# Remodeling an antibody Fv against a DUF3630 family protein from Hymenobacter

The target is a DUF3630 family protein from Hymenobacter, and the binder is an antibody Fv, written as VH and VL.

Target sequence: MQIDFIEPWAAVGGEQASIEEELRRELSSDNALYGINLRALGRRVDCDDVLFETLSENVNFRLALVHLTWSGMAELRLWPSTKLFANTEEFVTQMLMDAQGYNS

Starting design: VH: QVHLQQSGAELLRPGTSVKMSCKASGYTFTNFPIGWTKQRPGHGLEWIGDINPFLGFVNYNEKFKGKATLTADKSSSTAYMQFSSLTSEDSAIYYCARRFRELPHSRDGDYWGQGTSVTVSS VL: DIILTQDELSNPVTSGESVSISCRSSKSLLNWDGYNYLNWFLQRPGQSPQLLIYLASNRASGVSDRFSGSGSGTDFTLEISRVKAEDVGVYYCQQRLYKPVTFGGGTKLEIK

Modelled complex:
């Protein structure tokens, strides 16, 4: 999947594996992302928001925005905060809002 | 009982470097990030960066990038901060802290080391 | 960088009174998840900082219910009821939503 990121969003670089491992460690069985095969696509340079793509075919979303805590351990029930998108168009709406707030 | 023990006071000359330590006990070291904070007399608090001891990943304040180096040794449960090219502006108290999880209903405690005083003589 | 502005208290506080300490942020700290990522710390004389309030309104474990936090977006308040001698020190707000993490300049509480 290709997304043309605009500031403050950027494509993940050499930290992709670290970000993916951090998410795996933060997820508890109560989180909607638990057990789902995910790949990091992008991150905000100004906060701990990360965009993940699902690699699983049996889920009803394509993208997940996660506010990582960087605690390195499973979080309580509903954390880390997660927002799901059915498609890239829904995320692009979020990214445009983020860009507007960033540039204000 | 969670405890963060910081290394002792340092008196140093300009242009040298210093490496200070923060030894953790009473919890699983790799389960919590360690943050470092600078406090100059009369000047509030300034965040230097956080290290995730499990991953070794460091989030630096850009102001300190290249100046500070954060590391962690899992085998000794010790976090380190090294400062290079010391100047009088680096004279401060430096705190390490186990990062409190900012989540509703968190039962994690707030734990800070006692501080390391660094004095850079002219 | 996000600037947090704290006003000075104009006068020392009488023991038993209530006091409010303000913190204003240069950018909204209300995240898309509905939480405000603003914390409050107390540093007593000669001591390390101590977390009082996290996520704008949640008291940290072991913190007296005399401390309460409120506000959203850019304007936040720490309220201290029935002020005691042990409350003397400097109060800092901190934001952790945006990088770098930043602190306010501090508000000194003195008791007369």

Residue numbers run sequentially along each chain as shown. Both the structures and the outcomes below are computed from predicted complexes; no binding was measured.

In the starting model, VH covers the helix residues Glu21, Glu22 and Arg25 and the loop from Thr69 to Trp79, which mixes exposed Trp70, Met73 and Trp79 with acidic Glu75. VL sits over strand residues such as Leu65, His67 and Lys83 and over a loop holding Asp46, Cys47 and Asp48. VL Trp32 lies among the strands, and VL Lys99 pairs with Asp48.

## 1. VH Ser106 to Asn, VL Asp33 to Pro

VH Ser106, in CDR-H3, makes only slight contact with target Leu76. VL Asp33, in CDR-L1, hydrogen-bonds to target Ser81 and rests against it. Changing both together has a strongly negative predicted effect, so the starting design remains the running best. The model no longer places either new residue reliably on the target. One likely factor is that proline's side chain cannot hydrogen-bond to Ser81, though the pair does not show how much each change contributes.

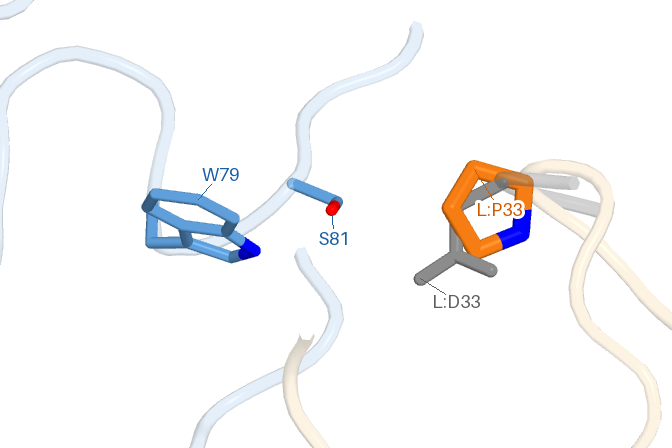
VL Asp33 to Pro, with the old side chain in gray, the new one in orange and target residues Trp79 and Ser81 in blue. These views use one predicted model apiece and draw its polar contacts as dashes; the text follows the consensus of the predictions, so the two can differ.

## 2. VH Asn31 to Gly, VL Lys99 to Gly

VH Asn31, in CDR-H1, grazes target Arg25, Ser71 and Met73. VL Lys99, in CDR-L3, does more: its backbone hydrogen-bonds with Asp46, its side chain covers Asp46 and Cys47, and its charge pairs with Asp48. This design is heavily disfavored by the calculation and is dropped. Neither glycine has a dependable placement against the target. Glycine has no side chain with which to replace the lost contacts, which probably hurts, but the two changes cannot be separated.

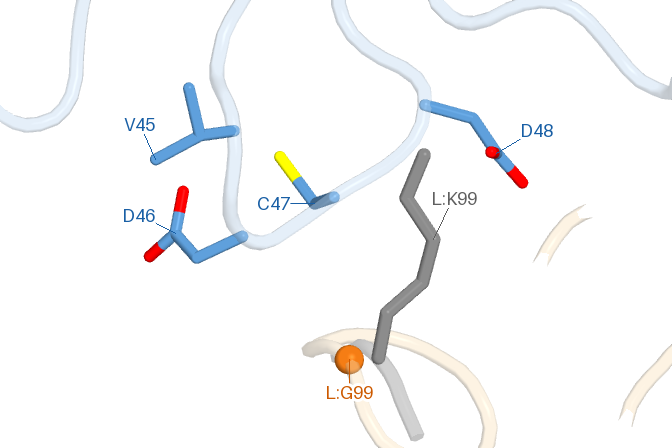
VL Lys99 to Gly, shown with target residues Val45, Asp46, Cys47 and Asp48.

## 3. VH Pro104 to Lys, VL Asp33 to Leu

VH Pro104, in CDR-H3, lies against target Trp79. VL Asp33 is again the residue bound to Ser81. With both changed, predicted affinity decreases sharply, and the running best stays as it was. The modelled interface is again too uncertain to read contacts from. Leucine is nonpolar and cannot hydrogen-bond to Ser81, a plausible part of the loss; the share due to Lys104 is unknown.

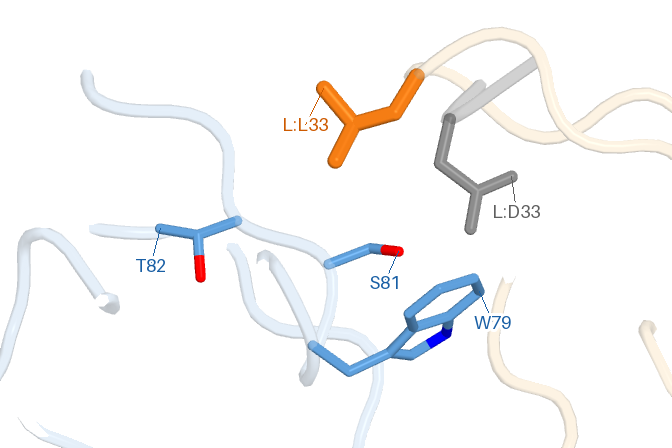
VL Asp33 to Leu, shown with target residues Trp79, Ser81 and Thr82.

## 4. VL Asp33 to His

Here VL Asp33, with its hydrogen bond to target Ser81, changes alone. The predicted effect is negative, and the design is not carried forward. Histidine still rests against Ser81, but the hydrogen bond is gone. Farther away, the model also loses the hydrogen bonds from VH Asn52 to Glu22 and from VH Arg101 to the backbone of Ala74, along with the contact between VL Tyr37 and His67. Losing the polar link to Ser81 is the simplest explanation, and here the result belongs to position 33 alone.

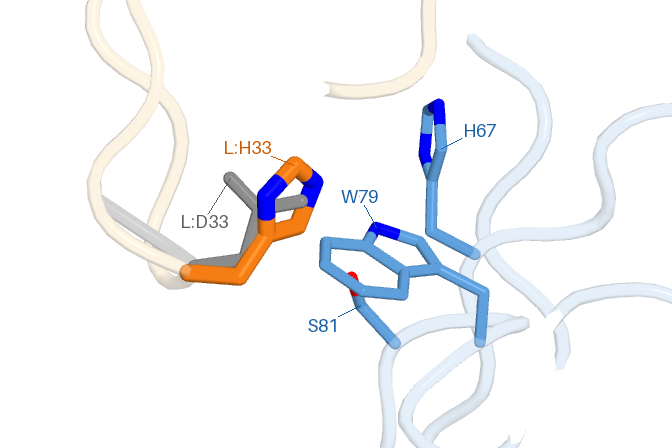
VL Asp33 to His, shown with target residues His67, Trp79 and Ser81.

## 5. VH Thr30 to Ile

VH Thr30 sits at the edge of CDR-H1, where it comes only marginally near target Arg25. Replacing it with isoleucine leaves predicted affinity essentially unchanged, and the running best is kept. Isoleucine has the same marginal contact with Arg25. A side chain this far out probably has little influence, whether polar or greasy.

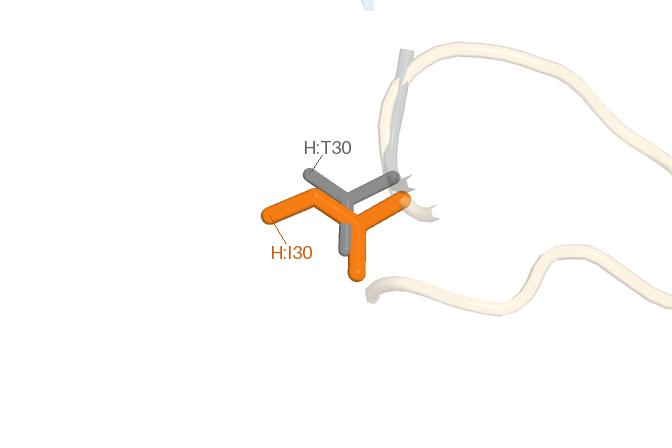
VH Thr30 to Ile, with no target residue close enough to be drawn.

## 6. VH Pro104 to Met, VL Lys27 to Tyr

VH Pro104 lies against target Trp79, while VL Lys27, in CDR-L1, makes light contact with Gly101 and Tyr102 near the target's C-terminus. The calculation sees no real difference once both are changed, so neither is adopted. Met104 now lies against Glu75 instead of Trp79, and Tyr27 lightly touches Gly101 and Ser104. The model also loses VH Asn52's hydrogen bond to Glu22 and VH Arg101's links to Ala74 and Glu75. The contacts do not explain why these losses cost so little.

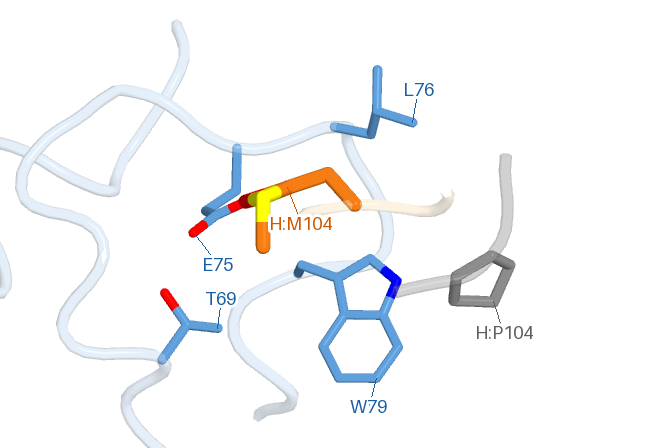
VH Pro104 to Met, with the old binder laid onto the new pose, shown with target residues Thr69, Glu75, Leu76 and Trp79.

## 7. VL Tyr35 to Ser, VL Leu97 to Ser

VL Tyr35, in CDR-L1, stacks its bulk against target Trp79. VL Leu97, in CDR-L3, lightly touches Asp46, Cys47 and His67. The double change is disfavored by the calculation, and the running best stands. Ser35 has no lasting contact with the target, and Ser97 no longer comes near His67. A new salt bridge between VH Arg99 and Asp48 does not make up for this. Serine is probably too small to replace tyrosine's aromatic surface beside Trp79, although Leu97 may also matter.

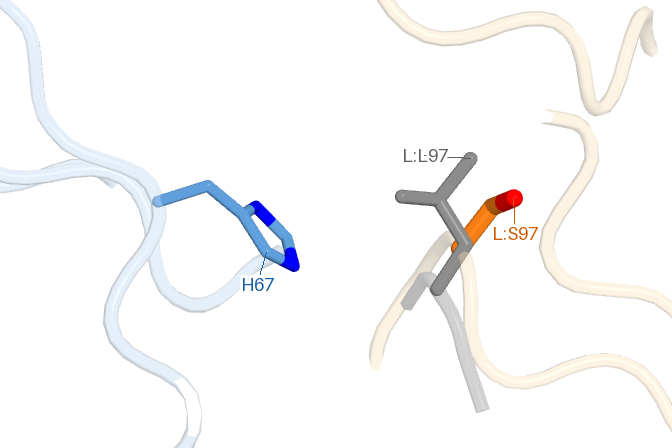
VL Leu97 to Ser, shown with target residue His67.

## 8. VH His105 to Tyr, VL Tyr98 to Arg

VH His105, in CDR-H3, only brushes target Leu76. VL Tyr98, in CDR-L3, is loosely placed near Arg44, Asp46 and Cys47. Together, the changes have a positive predicted effect, and this design becomes the running best. Tyr105 hydrogen-bonds to Glu75 and to the backbone of Leu76, and covers Glu75, Leu76 and Trp79. Arg98 forms a salt bridge with Asp46, though it also sits close to the positive charge of Arg44. VH Arg99 exchanges its hydrogen bond to Thr69 for a salt bridge with Asp48, while VH Pro33 loses Ser71 and VH Asn52 loses Glu22. Tyrosine probably suits this patch by being both aromatic and polar, but the pair leaves the credit shared.

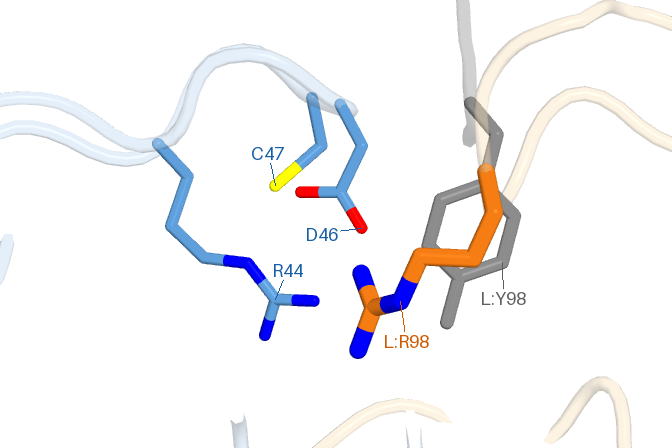
VL Tyr98 to Arg, shown with target residues Arg44, Asp46 and Cys47.

## 9. VH Leu103 to Phe, VL Tyr37 to Glu

In the running best, VH Leu103 of CDR-H3 lies against target Thr69, Glu75 and Trp79, and VL Tyr37 of CDR-L1 lies against His67. Predicted affinity decreases with both changed, and neither is kept. Phe103 covers Leu76 and Trp79, while VH Tyr105 loses its hydrogen bonds to Glu75 and the Leu76 backbone and its contact with the Leu76 side chain. Glu37 has only a faint contact with His67, and VH Arg101 gains one with Met73. The larger phenylalanine may be crowding Tyr105, but Glu37 could share the blame.

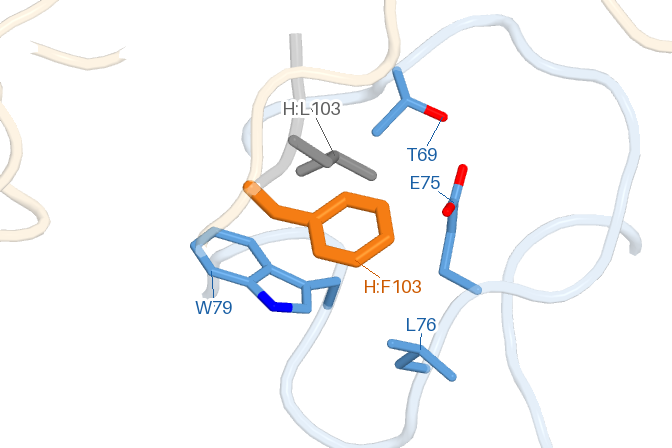
VH Leu103 to Phe, shown with target residues Thr69, Glu75, Leu76 and Trp79.

## 10. VH Phe54 to Arg, VH Arg101 to Glu

VH Phe54, in CDR-H2, lies against target Glu21. VH Arg101, in CDR-H3, touches Ser71 and forms a salt bridge with Glu75. This pair is favored by the calculation and becomes the running best. Arg54 forms a salt bridge with Glu22, while lying against the similarly charged Arg25. Glu101 now sits near Glu75, a repulsive pairing on paper, and VH Asn31 loses a hydrogen bond to Arg25. The new attraction to Glu22 is a reasonable source of the gain; the contacts do not show whether Glu101 helps or is merely tolerated.

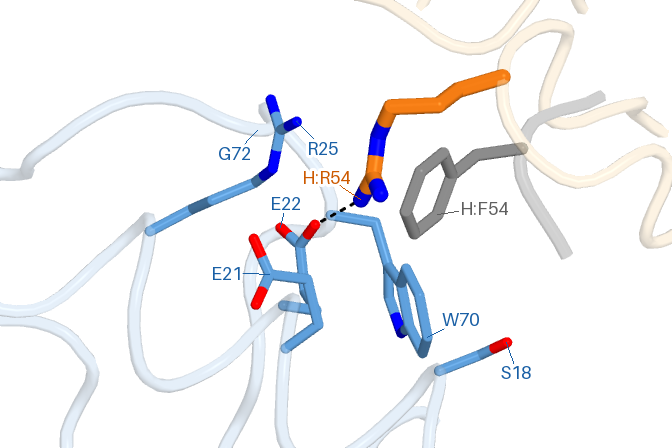
VH Phe54 to Arg, shown with target residues Ser18, Glu21, Glu22, Arg25, Trp70 and Gly72.

## 11. VH Tyr105 to Val, VL Lys99 to Ala

VH Tyr105 hydrogen-bonds to target Glu75 and the Leu76 backbone and covers Leu76 and Trp79. VL Lys99 has its backbone bond with Asp46, contact with that residue's side chain, and a salt bridge with Asp48. Changing both causes a large predicted loss, and the running best is unchanged. Val105 keeps only Leu76. Ala99 keeps its contacts with Asp46 but not the salt bridge. Valine has neither an aromatic ring nor a hydroxyl, which may account for much of the loss, though Ala99 is not cleared.

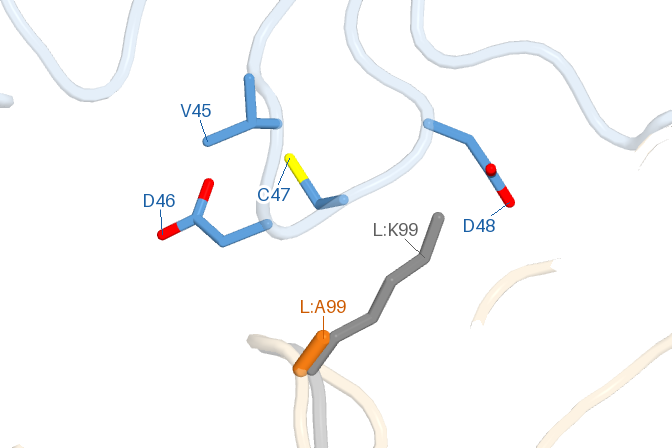
VL Lys99 to Ala, shown with target residues Val45, Asp46, Cys47 and Asp48.

## 12. VH Tyr105 to Trp

VH Tyr105 now changes alone, with the same hydrogen bonds and aromatic contacts at stake. The predicted effect is strongly negative, and tyrosine stays. Trp105 lies against Leu76, Arg77 and Trp79, so it has plenty of surface contact, but the hydrogen bonds to Glu75 and the Leu76 backbone disappear. Aromatic bulk alone therefore seems insufficient here; the polar contacts appear to matter too.

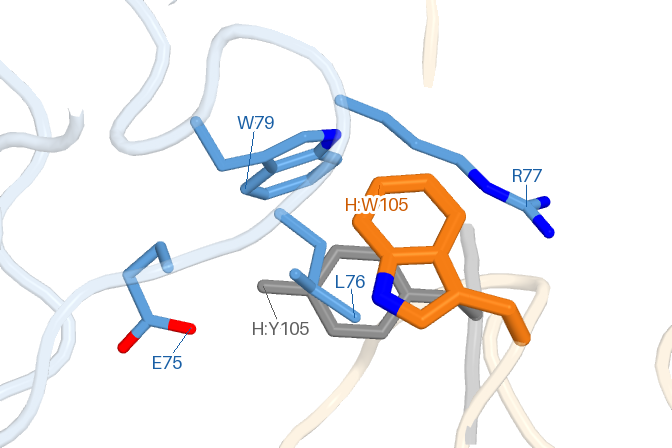
VH Tyr105 to Trp, shown with target residues Glu75, Leu76, Arg77 and Trp79.

## 13. VH Arg107 to Asn, VL Lys99 to Tyr

VH Arg107, at the end of CDR-H3, touches target Met73, hydrogen-bonds to the backbone of Ala74 and forms a salt bridge with Glu75. VL Lys99 has the contacts with Asp46 and Asp48 already described. The calculation disfavors the combination, and it is set aside. Tyr99 does well on its own account, keeping the backbone bond with Asp46, covering Asp46, Cys47 and Asp48, and hydrogen-bonding to Asp48. Asn107, however, holds nothing on the target, and VH Tyr105 loses its hydrogen bonds and its contact with Leu76. Asparagine is uncharged and cannot replace the salt bridge to Glu75, a likely contributor to the loss.

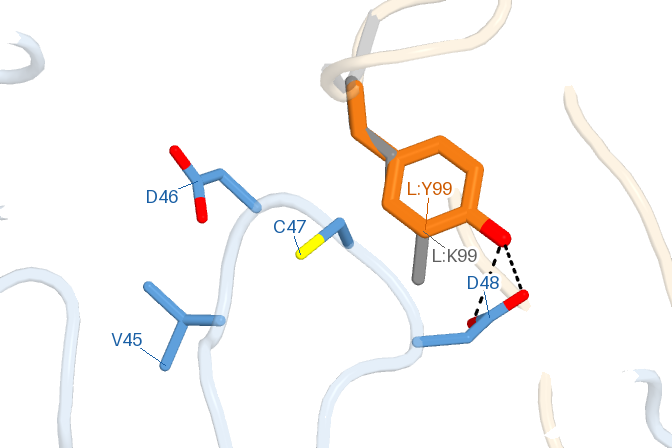
VL Lys99 to Tyr, shown with target residues Val45, Asp46, Cys47 and Asp48.

## 14. VL Lys99 to Phe

VL Lys99 now changes by itself, putting its salt bridge with target Asp48 at stake. Predicted affinity increases, and this design becomes the running best. Phe99 keeps the backbone hydrogen bond with Asp46 and covers both Asp46 and Cys47, but gives up the salt bridge. The nonpolar aromatic ring probably suits the surface around Cys47 well enough to outweigh the lost charge pair.

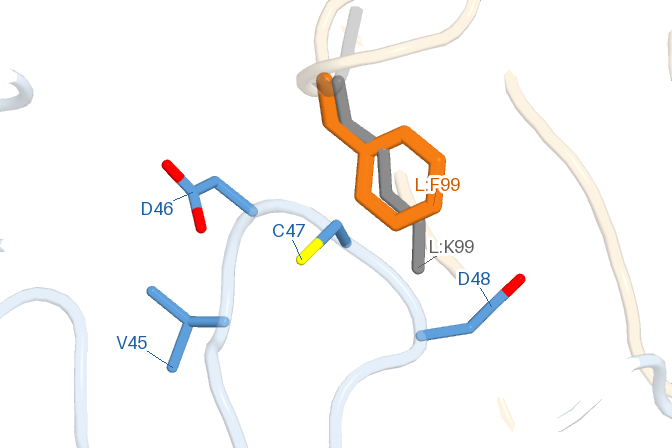
VL Lys99 to Phe, shown with target residues Val45, Asp46, Cys47 and Asp48.

## 15. VH Arg107 to Lys

VH Arg107 hydrogen-bonds to the backbone of target Ala74 and forms a salt bridge with Glu75. Lysine keeps the positive charge in a differently shaped side chain. Even so, the calculation strongly disfavors it, and arginine is retained. Lys107 finds no lasting partner, and VH Tyr105 loses its hydrogen bonds to Glu75 and the Leu76 backbone. A salt bridge between VL Arg98 and Asp46 appears but does not compensate. Positive charge alone seems not to be enough; arginine's broader hydrogen-bonding group is the likely difference.

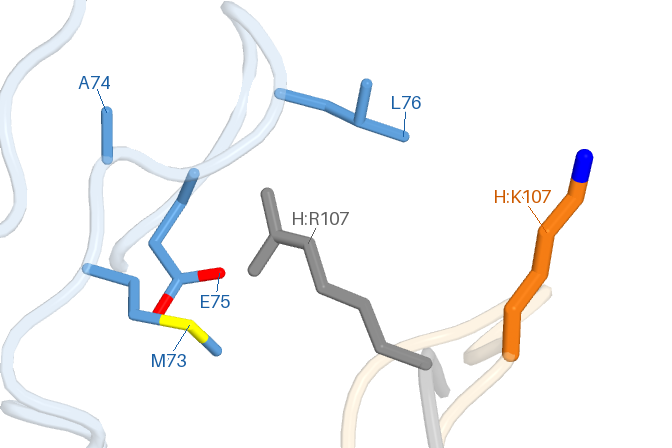
VH Arg107 to Lys, shown with target residues Met73, Ala74, Glu75 and Leu76.

## The best design and what this target wants

The overall best is the design from trial 14. It combines VH Phe54 to Arg, Arg101 to Glu and His105 to Tyr with VL Tyr98 to Arg and Lys99 to Phe, and its predicted affinity is far above that of the start.

Final design: VH: QVHLQQSGAELLRPGTSVKMSCKASGYTFTNFPIGWTKQRPGHGLEWIGDINPRLGFVNYNEKFKGKATLTADKSSSTAYMQFSSLTSEDSAIYYCARRFEELPYSRDGDYWGQGTSVTVSS VL: DIILTQDELSNPVTSGESVSISCRSSKSLLNWDGYNYLNWFLQRPGQSPQLLIYLASNRASGVSDRFSGSGSGTDFTLEISRVKAEDVGVYYCQQRLRFPVTFGGGTKLEIK

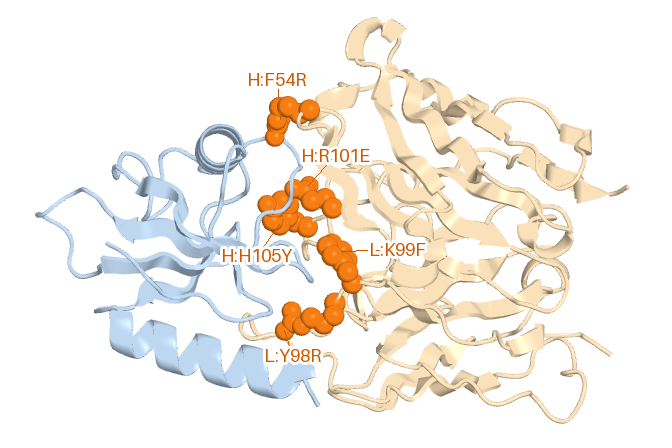
The whole final complex, with the target in pale blue, the binder in pale orange and the side chains that differ from the start as orange spheres.

The predictions favor a CDR-H3 that holds the target's Ala74 to Trp79 stretch with specific polar contacts as well as bulk. VH 105 wants tyrosine: tryptophan alone is strongly disfavored, and valine fares badly in a pair. VH 107 wants arginine, since even lysine fails there by the calculation. Leucine at VH 103 is the safer choice beside them, although phenylalanine was tried only with another change.

On VL, position 33 wants aspartate facing Ser81. Histidine alone lowers predicted affinity, and proline and leucine appear only in poorly predicted pairs. Position 99 favors phenylalanine over lysine against Asp46 and Cys47; glycine, alanine and tyrosine there were never tested alone. Aromatic residues at VL 35 and 37, near Trp79 and His67, look worth keeping, with the same caution. VL Trp32 touches much of the strand surface in the final model but was never varied.

Arginine at VH 54, facing Glu22, and at VL 98, near Asp46, belongs to favorable pairs, so its individual value is unproven. The same holds for glutamate at VH 101, whose closeness to Glu75 gives no obvious reason to copy it. VH 30, at the rim, tolerates change but offers little gain.

What the predictions advise against is trading away the polar contacts with Ser81, Ala74, Glu75 and Leu76, even for a side chain that is larger or carries the same charge.